Minibinder designs against a Bacillales DUF2187 domain-containing protein

The binder covers a surface made mostly of beta strands on a DUF2187 domain-containing protein from Bacillales. Aromatic side chains lie along these strands, with aspartates in the adjoining loops. The binder is a helical protein of 80 residues that meets this surface with its third and fourth helices.

Target sequence: MFHIGDCVVFACDGARGIVLEVNDHSCHVLWEDRFVSWEKKELLTIDEELTKRQTIRVSSNVNHPL

Starting binder sequence: SLAEEIVERLRNLVREGRRKGESPEELAIRVYAILSPYMEDKILADHINNFQYILELKSDEEFERKSDTILIRIKAGLEQ

This is the structural model for those sequences.
């Protein structure tokens, strides 16, 4: 199950990103390279460790915008 | 495959647009015409915005790398 703010990895090229929106079948993802795209959930894997670290980082420190 | 054929058409289209100094609006129309039969407008809008961004990159090498990244994501959507 995907949530907004989850760190994900794209199966096709290993790119990392953050979930911006979640629909029934797809997630809207902001990738590290600053591209944005809608990707099907079966092509995404949640990185639980990065998700935890990203959540802590966002709540305790304001980094660069998108 | 159809996905590969579409991806190659897009690759050549974006290269040509960059070479000619095509406006963002002209590029959007041409990409939309190719992709609109295969994906919803909201999905397509992101790909168009990504291509528009890379048109202005100074480095041809960076342009090609970023173009490949966009095309990988488009191909993934077409194969579903």

All structures and binding outcomes here are computed predictions of the interface, and no experiment supports them. Every mutation is in the binder. Each design is built on the baseline, meaning the best design so far, and is compared with it.

Design 1. N50R and K66Y change two residues that lie against target F35. N50, in helix 3, also hydrogen bonds to the backbone of target V36, while K66 reaches in from helix 4. Predicted affinity decreases sharply, and no reliable bound arrangement emerges. Loss of the backbone hydrogen bond is a plausible cause, although the two mutations cannot be separated.

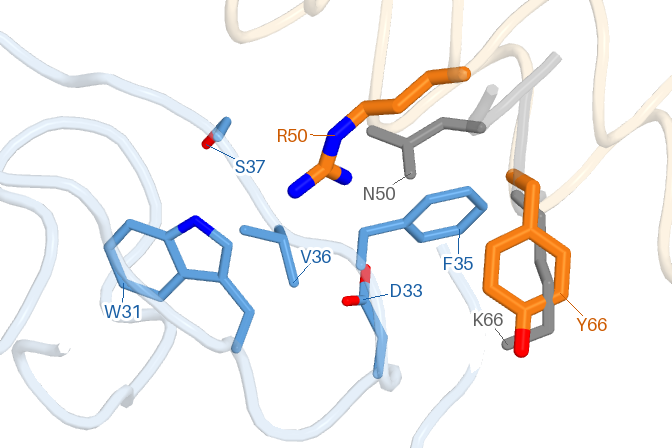
N50R and K66Y near target W31, D33, F35 and V36, with old side chains in gray, new ones in orange and target residues in blue. Here and below, any dashes link polar atoms that lie close in one sampled model; some don't hold up in repeat predictions, and the text doesn't count them.

Design 2. I43E puts a carboxylate in helix 3, where isoleucine rests against target W38. The mutation greatly reduces predicted binding, and the binder cannot be placed with confidence. The indole ring probably needs a nonpolar neighbor here, and glutamate would pay to shed its water in such a spot.

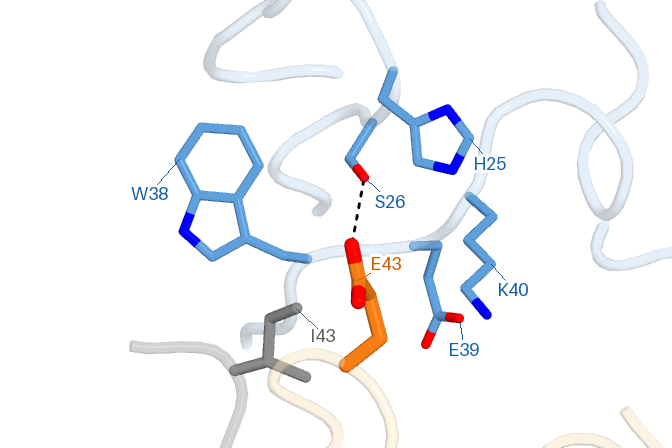
I43E beside target S26, W38, E39 and K40.

Design 3. I43M alters the same contact with target W38, and I72N replaces a helix 4 residue that touches target D13. According to the prediction, this variant binds far worse than the baseline. Its position on the target is uncertain. Flexible methionine may fit the ring less snugly, or polar asparagine may remove useful cover beside the aspartate.

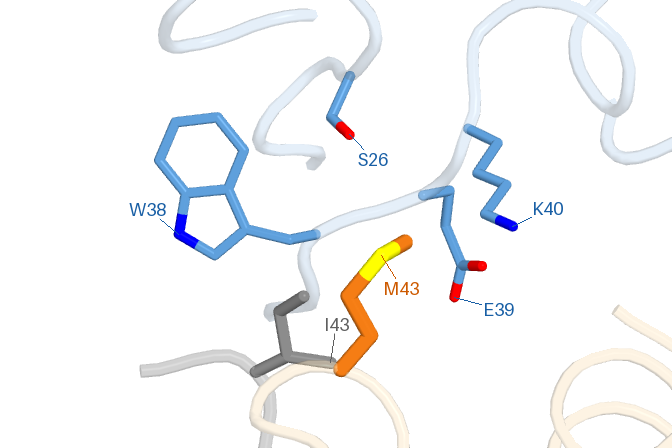
I43M with target S26, W38, E39 and K40.

Design 4. K42R and I43L are conservative changes to the two helix 3 residues that contact target W38. After these mutations, predicted affinity is lower, and there is no dependable model of the complex. Leucine is about as hydrophobic as isoleucine but branches farther from the backbone, so shape may matter at position 43. The arginine could also be responsible.

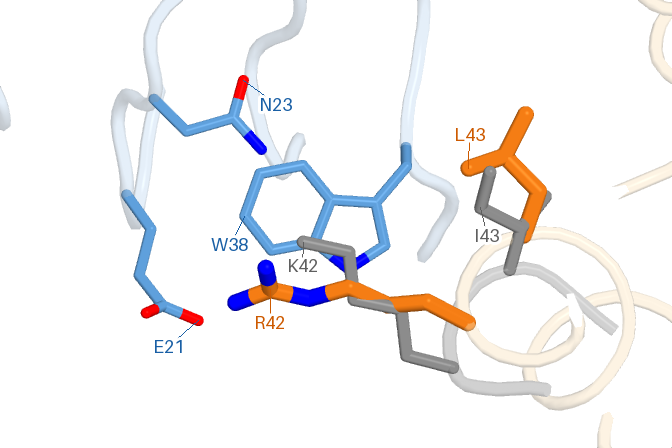
K42R and I43L near target E21, N23 and W38.

Design 5. D46N neutralizes a helix 3 residue that hydrogen bonds to target H28 and lies against target V36 and S37. A76G, in helix 4, removes a methyl group that grazes target F10, C12 and L43. The pair leaves a much weaker binder in the prediction, with no settled placement. The amide may be a poorer partner for histidine, and glycine may loosen the helix.

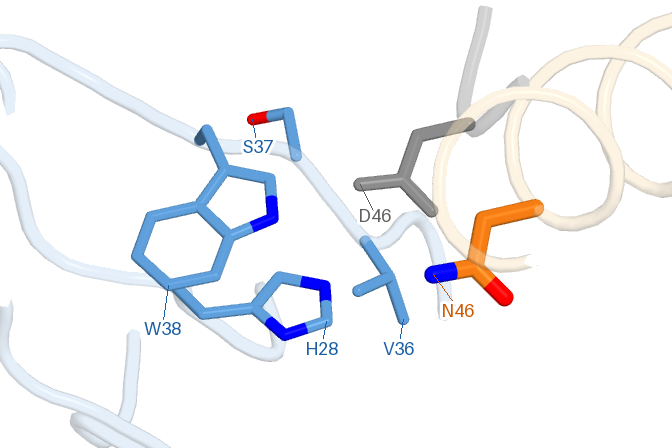
D46N among target H28, V36, S37 and W38.

Design 6. L13V changes a helix 1 residue with no consistent target contact, and Q80N shortens the terminal residue, which touches target K40 and L43. The variant's predicted affinity increases. V13 stays out of the interface, while N80 keeps the contact with target L43 and forms a backbone hydrogen bond with target K40. That bond may explain the gain, though V13 could act through the binder's fold. Both mutations enter the baseline.

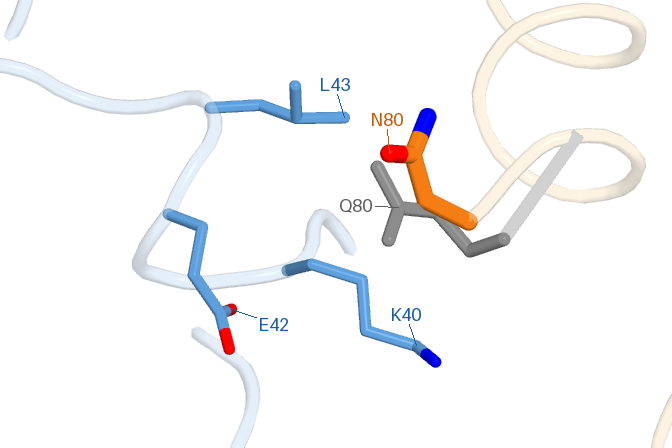
Q80N next to target K40, E42 and L43.

Design 7. Y53W enlarges a helix 3 ring that contacts target F35. R73Y replaces the helix 4 arginine that lies against target F10 and W31 and forms salt bridges with target D13 and D33. Together they reduce predicted binding severely, leaving the bound arrangement unresolved. Tyrosine cannot supply the positive charge those aspartates pair with, and tryptophan may add crowding.

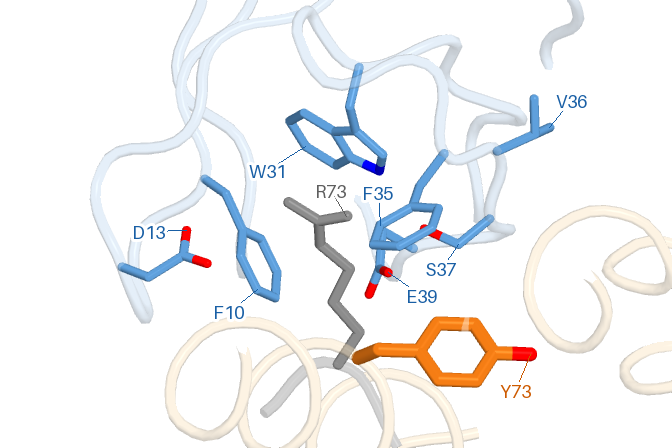
R73Y, with the variant laid onto the baseline pose, near target F10, D13, W31 and F35.

Design 8. N50Y accompanies R73Y, placing rings where asparagine bonds to the target V36 backbone and arginine bridges target D13 and D33. This variant is predicted to bind far worse than the baseline. No trustworthy contacts can be read from it, but it likely gives up polar anchors on both interface helices.

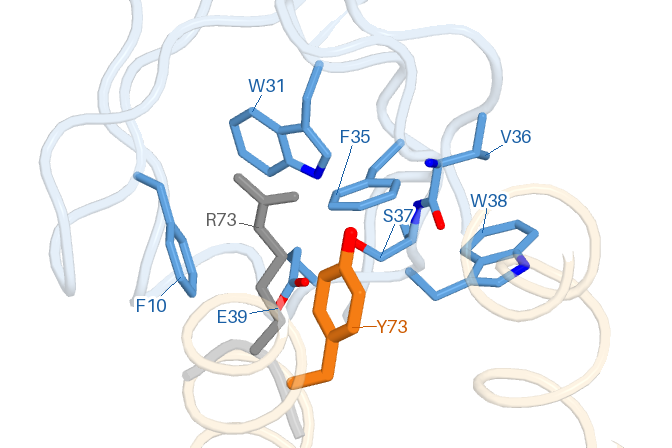
R73Y, superimposed on the baseline pose, with target F10, W31, F35 and S37.

Design 9. N50Y now comes with R73I, which puts an aliphatic residue in place of the arginine beside target F10, W31, D13 and D33. After these changes, computed affinity is much lower, and the binder finds no convincing position. Hydrophobic contact alone may not substitute for the salt bridges, though N50Y could account for the loss by itself.

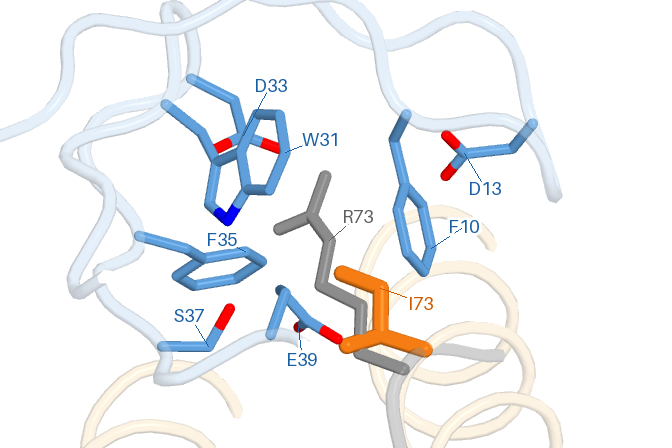
R73I, overlaid on the baseline pose, among target F10, D13, W31 and D33.

Design 10. Y53M exchanges the helix 3 tyrosine against target F35 for a flexible, unbranched side chain. It leaves the design a much stronger binder in the prediction. M53 retains the contact with target F35 and also reaches target R34. Methionine can probably settle along the phenyl ring and the neighboring arginine in a way that rigid tyrosine cannot. Y53M is carried forward.

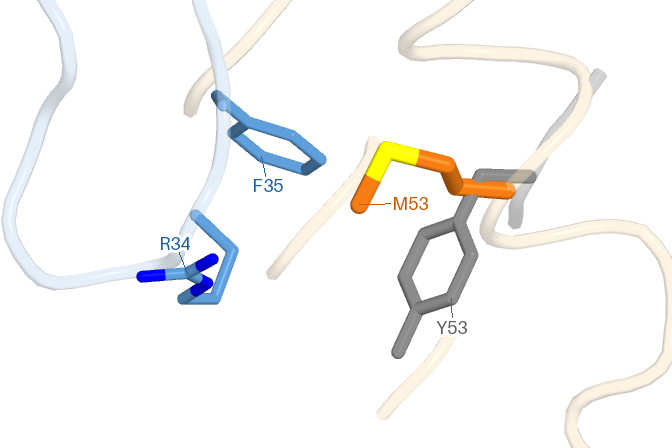
Y53M beside target R34 and F35.

Design 11. I72K introduces a positive charge in helix 4, where isoleucine touches target D13. Predicted affinity decreases steeply. K72 makes no lasting target contact, and binder R73 loses its salt bridge with target D13. The isoleucine may help position or shelter that ion pair, so a nearby acid does not guarantee that lysine will find a partner.

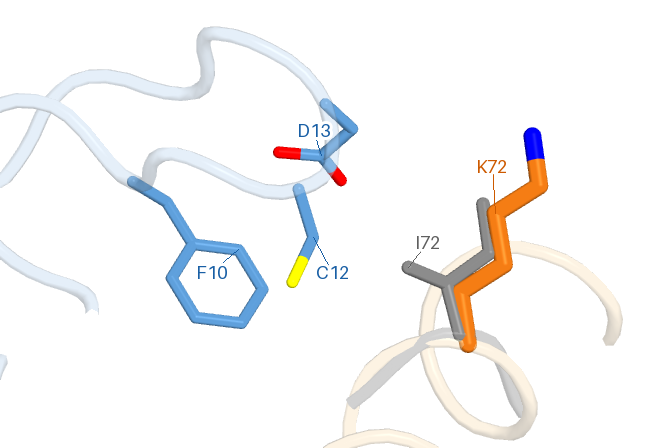
I72K near target F10, C12 and D13.

Design 12. D46T replaces the hydrogen bond partner of target H28, and M53R replaces the methionine against target R34 and F35. The expected effect is a large reduction in binding, and the complex cannot be modelled reliably. Threonine may fall short of the histidine, while the new arginine would face a like charge on target R34.

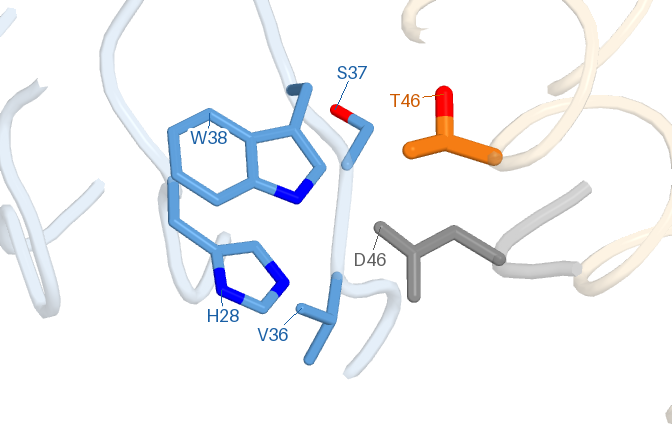
D46T with target H28, V36, S37 and W38.

Design 13. N50H and K66I alter two neighbors of target F35, including the asparagine bonded to the target V36 backbone. According to the prediction, the variant binds far worse than the baseline, with no well-defined placement. Histidine can form hydrogen bonds, but its ring may not reproduce the geometry of the amide. A contribution from K66I remains possible.

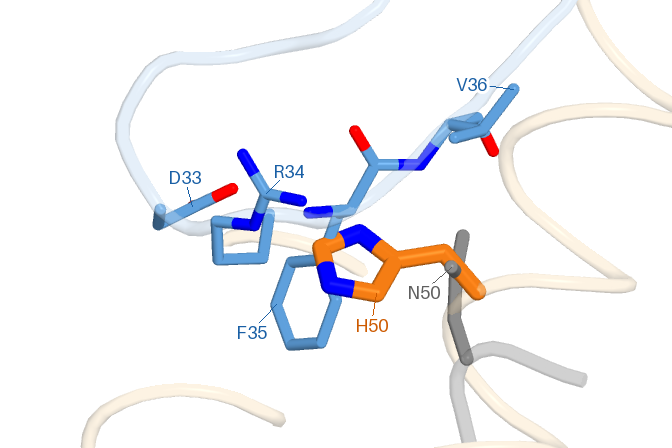
N50H, laid onto the baseline pose, alongside target D33, R34, F35 and V36.

Design 14. K42E reverses the charge of a residue against target W38, and N80S shortens the terminal side chain, which in this baseline only brushes target K40 and L43. After both mutations, predicted affinity is about the same. E42 still touches target W38 and adds a hydrogen bond to it, but sits near the like charge of target E21, so the effects may cancel. S80 just grazes target K40. Neither mutation is kept.

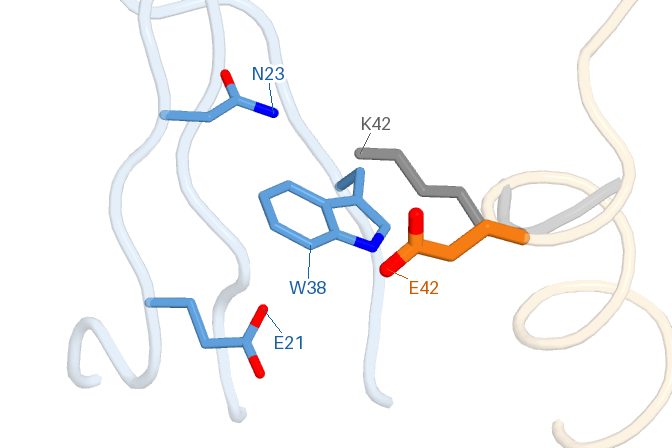
K42E near target E21, N23 and W38.

Design 15. N50L puts a nonpolar side chain of similar size in place of the asparagine that touches target F35 and bonds to the target V36 backbone. This leaves a far weaker predicted binder, whose position on the target is unclear. Leucine's side chain cannot make that bond, so this single mutation suggests that the amide is what matters, consistent with the other replacements at position 50.

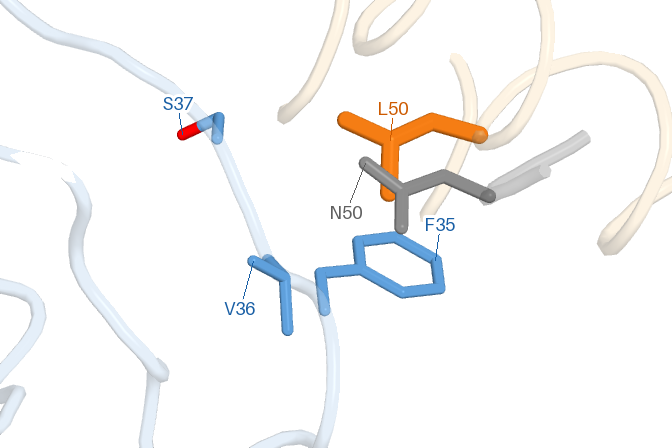
N50L beside target F35, V36 and S37.

Design 16. I43V trims a carbon from the residue against target W38, and L44I changes its helix 3 neighbor, which has no regular target contact. Computed affinity increases. V43 still rests on target W38, and I44 stays off the interface. Valine keeps the beta branching that glutamate, methionine and leucine lack, which may suit this site. The contacts are unchanged, however, and do not explain the gain. Both mutations join the baseline.

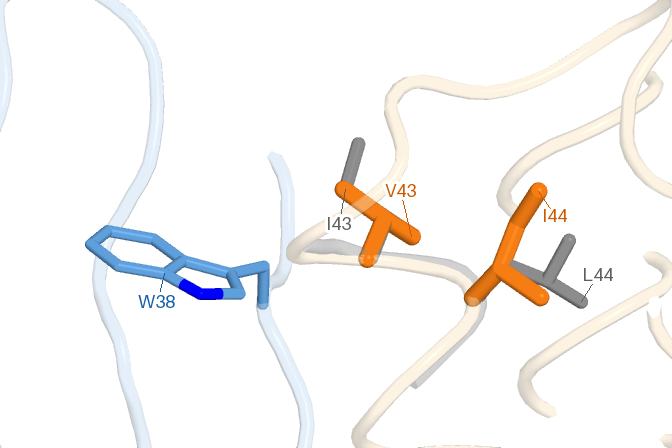
I43V and L44I with target W38.

Design 17. E22L changes a binder loop residue that makes no steady contact with the target, and K42E again replaces the lysine against target W38. The pair does essentially nothing to predicted binding. L22 gains no contact, and E42 once more touches and hydrogen bonds to target W38 while lying near target E21. Position 42 appears to tolerate either charge, and the baseline stands.

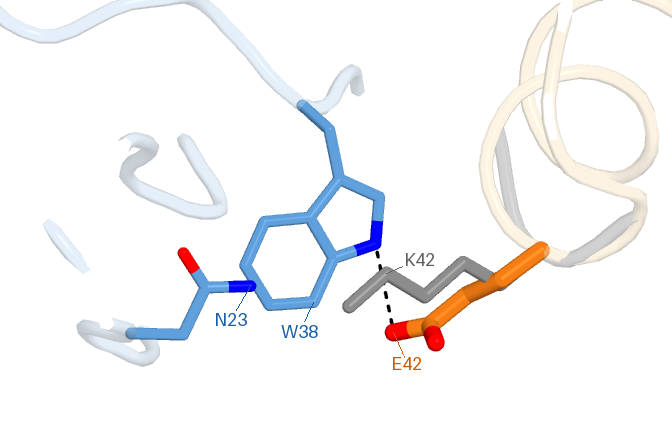
K42E next to target N23 and W38.

Design 18. K66T shortens a helix 4 residue against target F35, and A76I enlarges the alanine that lightly touches target F10, C12 and L43. The variant is predicted to bind far worse than the baseline. T66 still meets target F35 and I76 presses on target F10 and C12, but binder R73 loses target F10 and binder N80 loses target L43. The bulkier isoleucine may wedge the end of the helix away, although K66T is not ruled out.

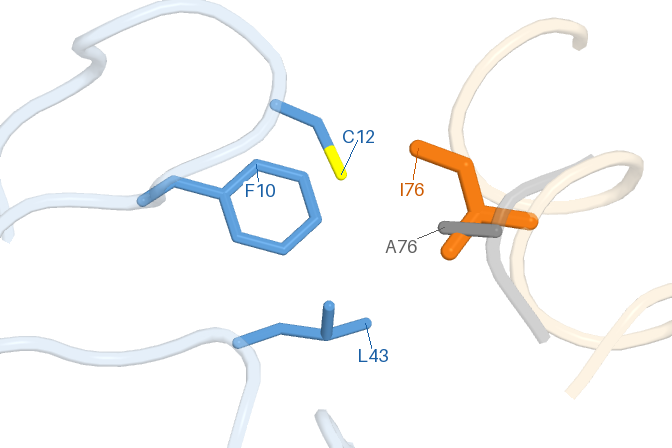
A76I among target F10, C12 and L43.

The best design overall is design 16, which carries L13V, I43V, L44I, Y53M and Q80N. Its interface is modelled with confidence, and it is predicted to bind far better than the starting design.

Final binder sequence: SLAEEIVERLRNVVREGRRKGESPEELAIRVYAILSPYMEDKVIADHINNFQMILELKSDEEFERKSDTILIRIKAGLEN

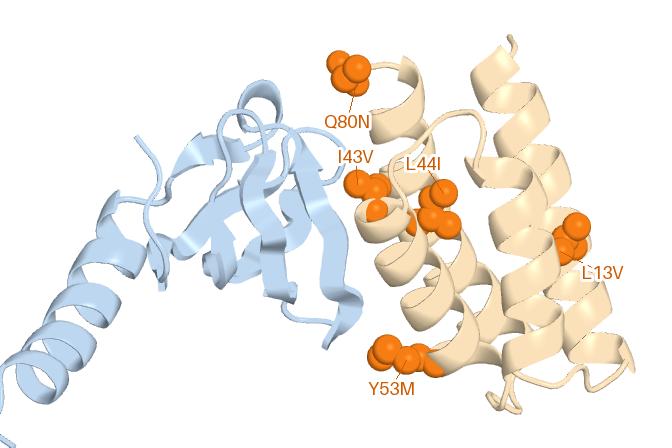
The final complex, with the target in pale blue, the binder in pale orange and side chains that differ from the start as orange spheres.

The predictions favor a binder that surrounds target F35 and W38 with closely fitting side chains and holds specific polar contacts nearby. Target F35 is enclosed by binder N50, M53, I54, K66, T69 and I70. Methionine at 53 is the only mutation that improves predicted binding when tested alone. Against target W38, the favored residue at binder position 43 is nonpolar and beta-branched, either valine or isoleucine, while position 42 accepts lysine or glutamate.

The favored polar contacts are binder N50 to the target V36 backbone, binder D46 to target H28, and binder R73 to target D13 and D33. The case for N50 is the most direct, since the other two are changed only alongside further mutations. Isoleucine at 72 is worth keeping beside R73, even though it is not a steady contact in the final model. Binder N80 adds a contact at target K40 and L43 that seems less critical.

The predictions argue against leucine at binder position 50, glutamate at 43 and lysine at 72. With less certainty, because the evidence comes from paired mutations, they also disfavor larger residues at 50, uncharged replacements for D46 or R73, tryptophan or arginine at 53, and moving away from K66 or A76.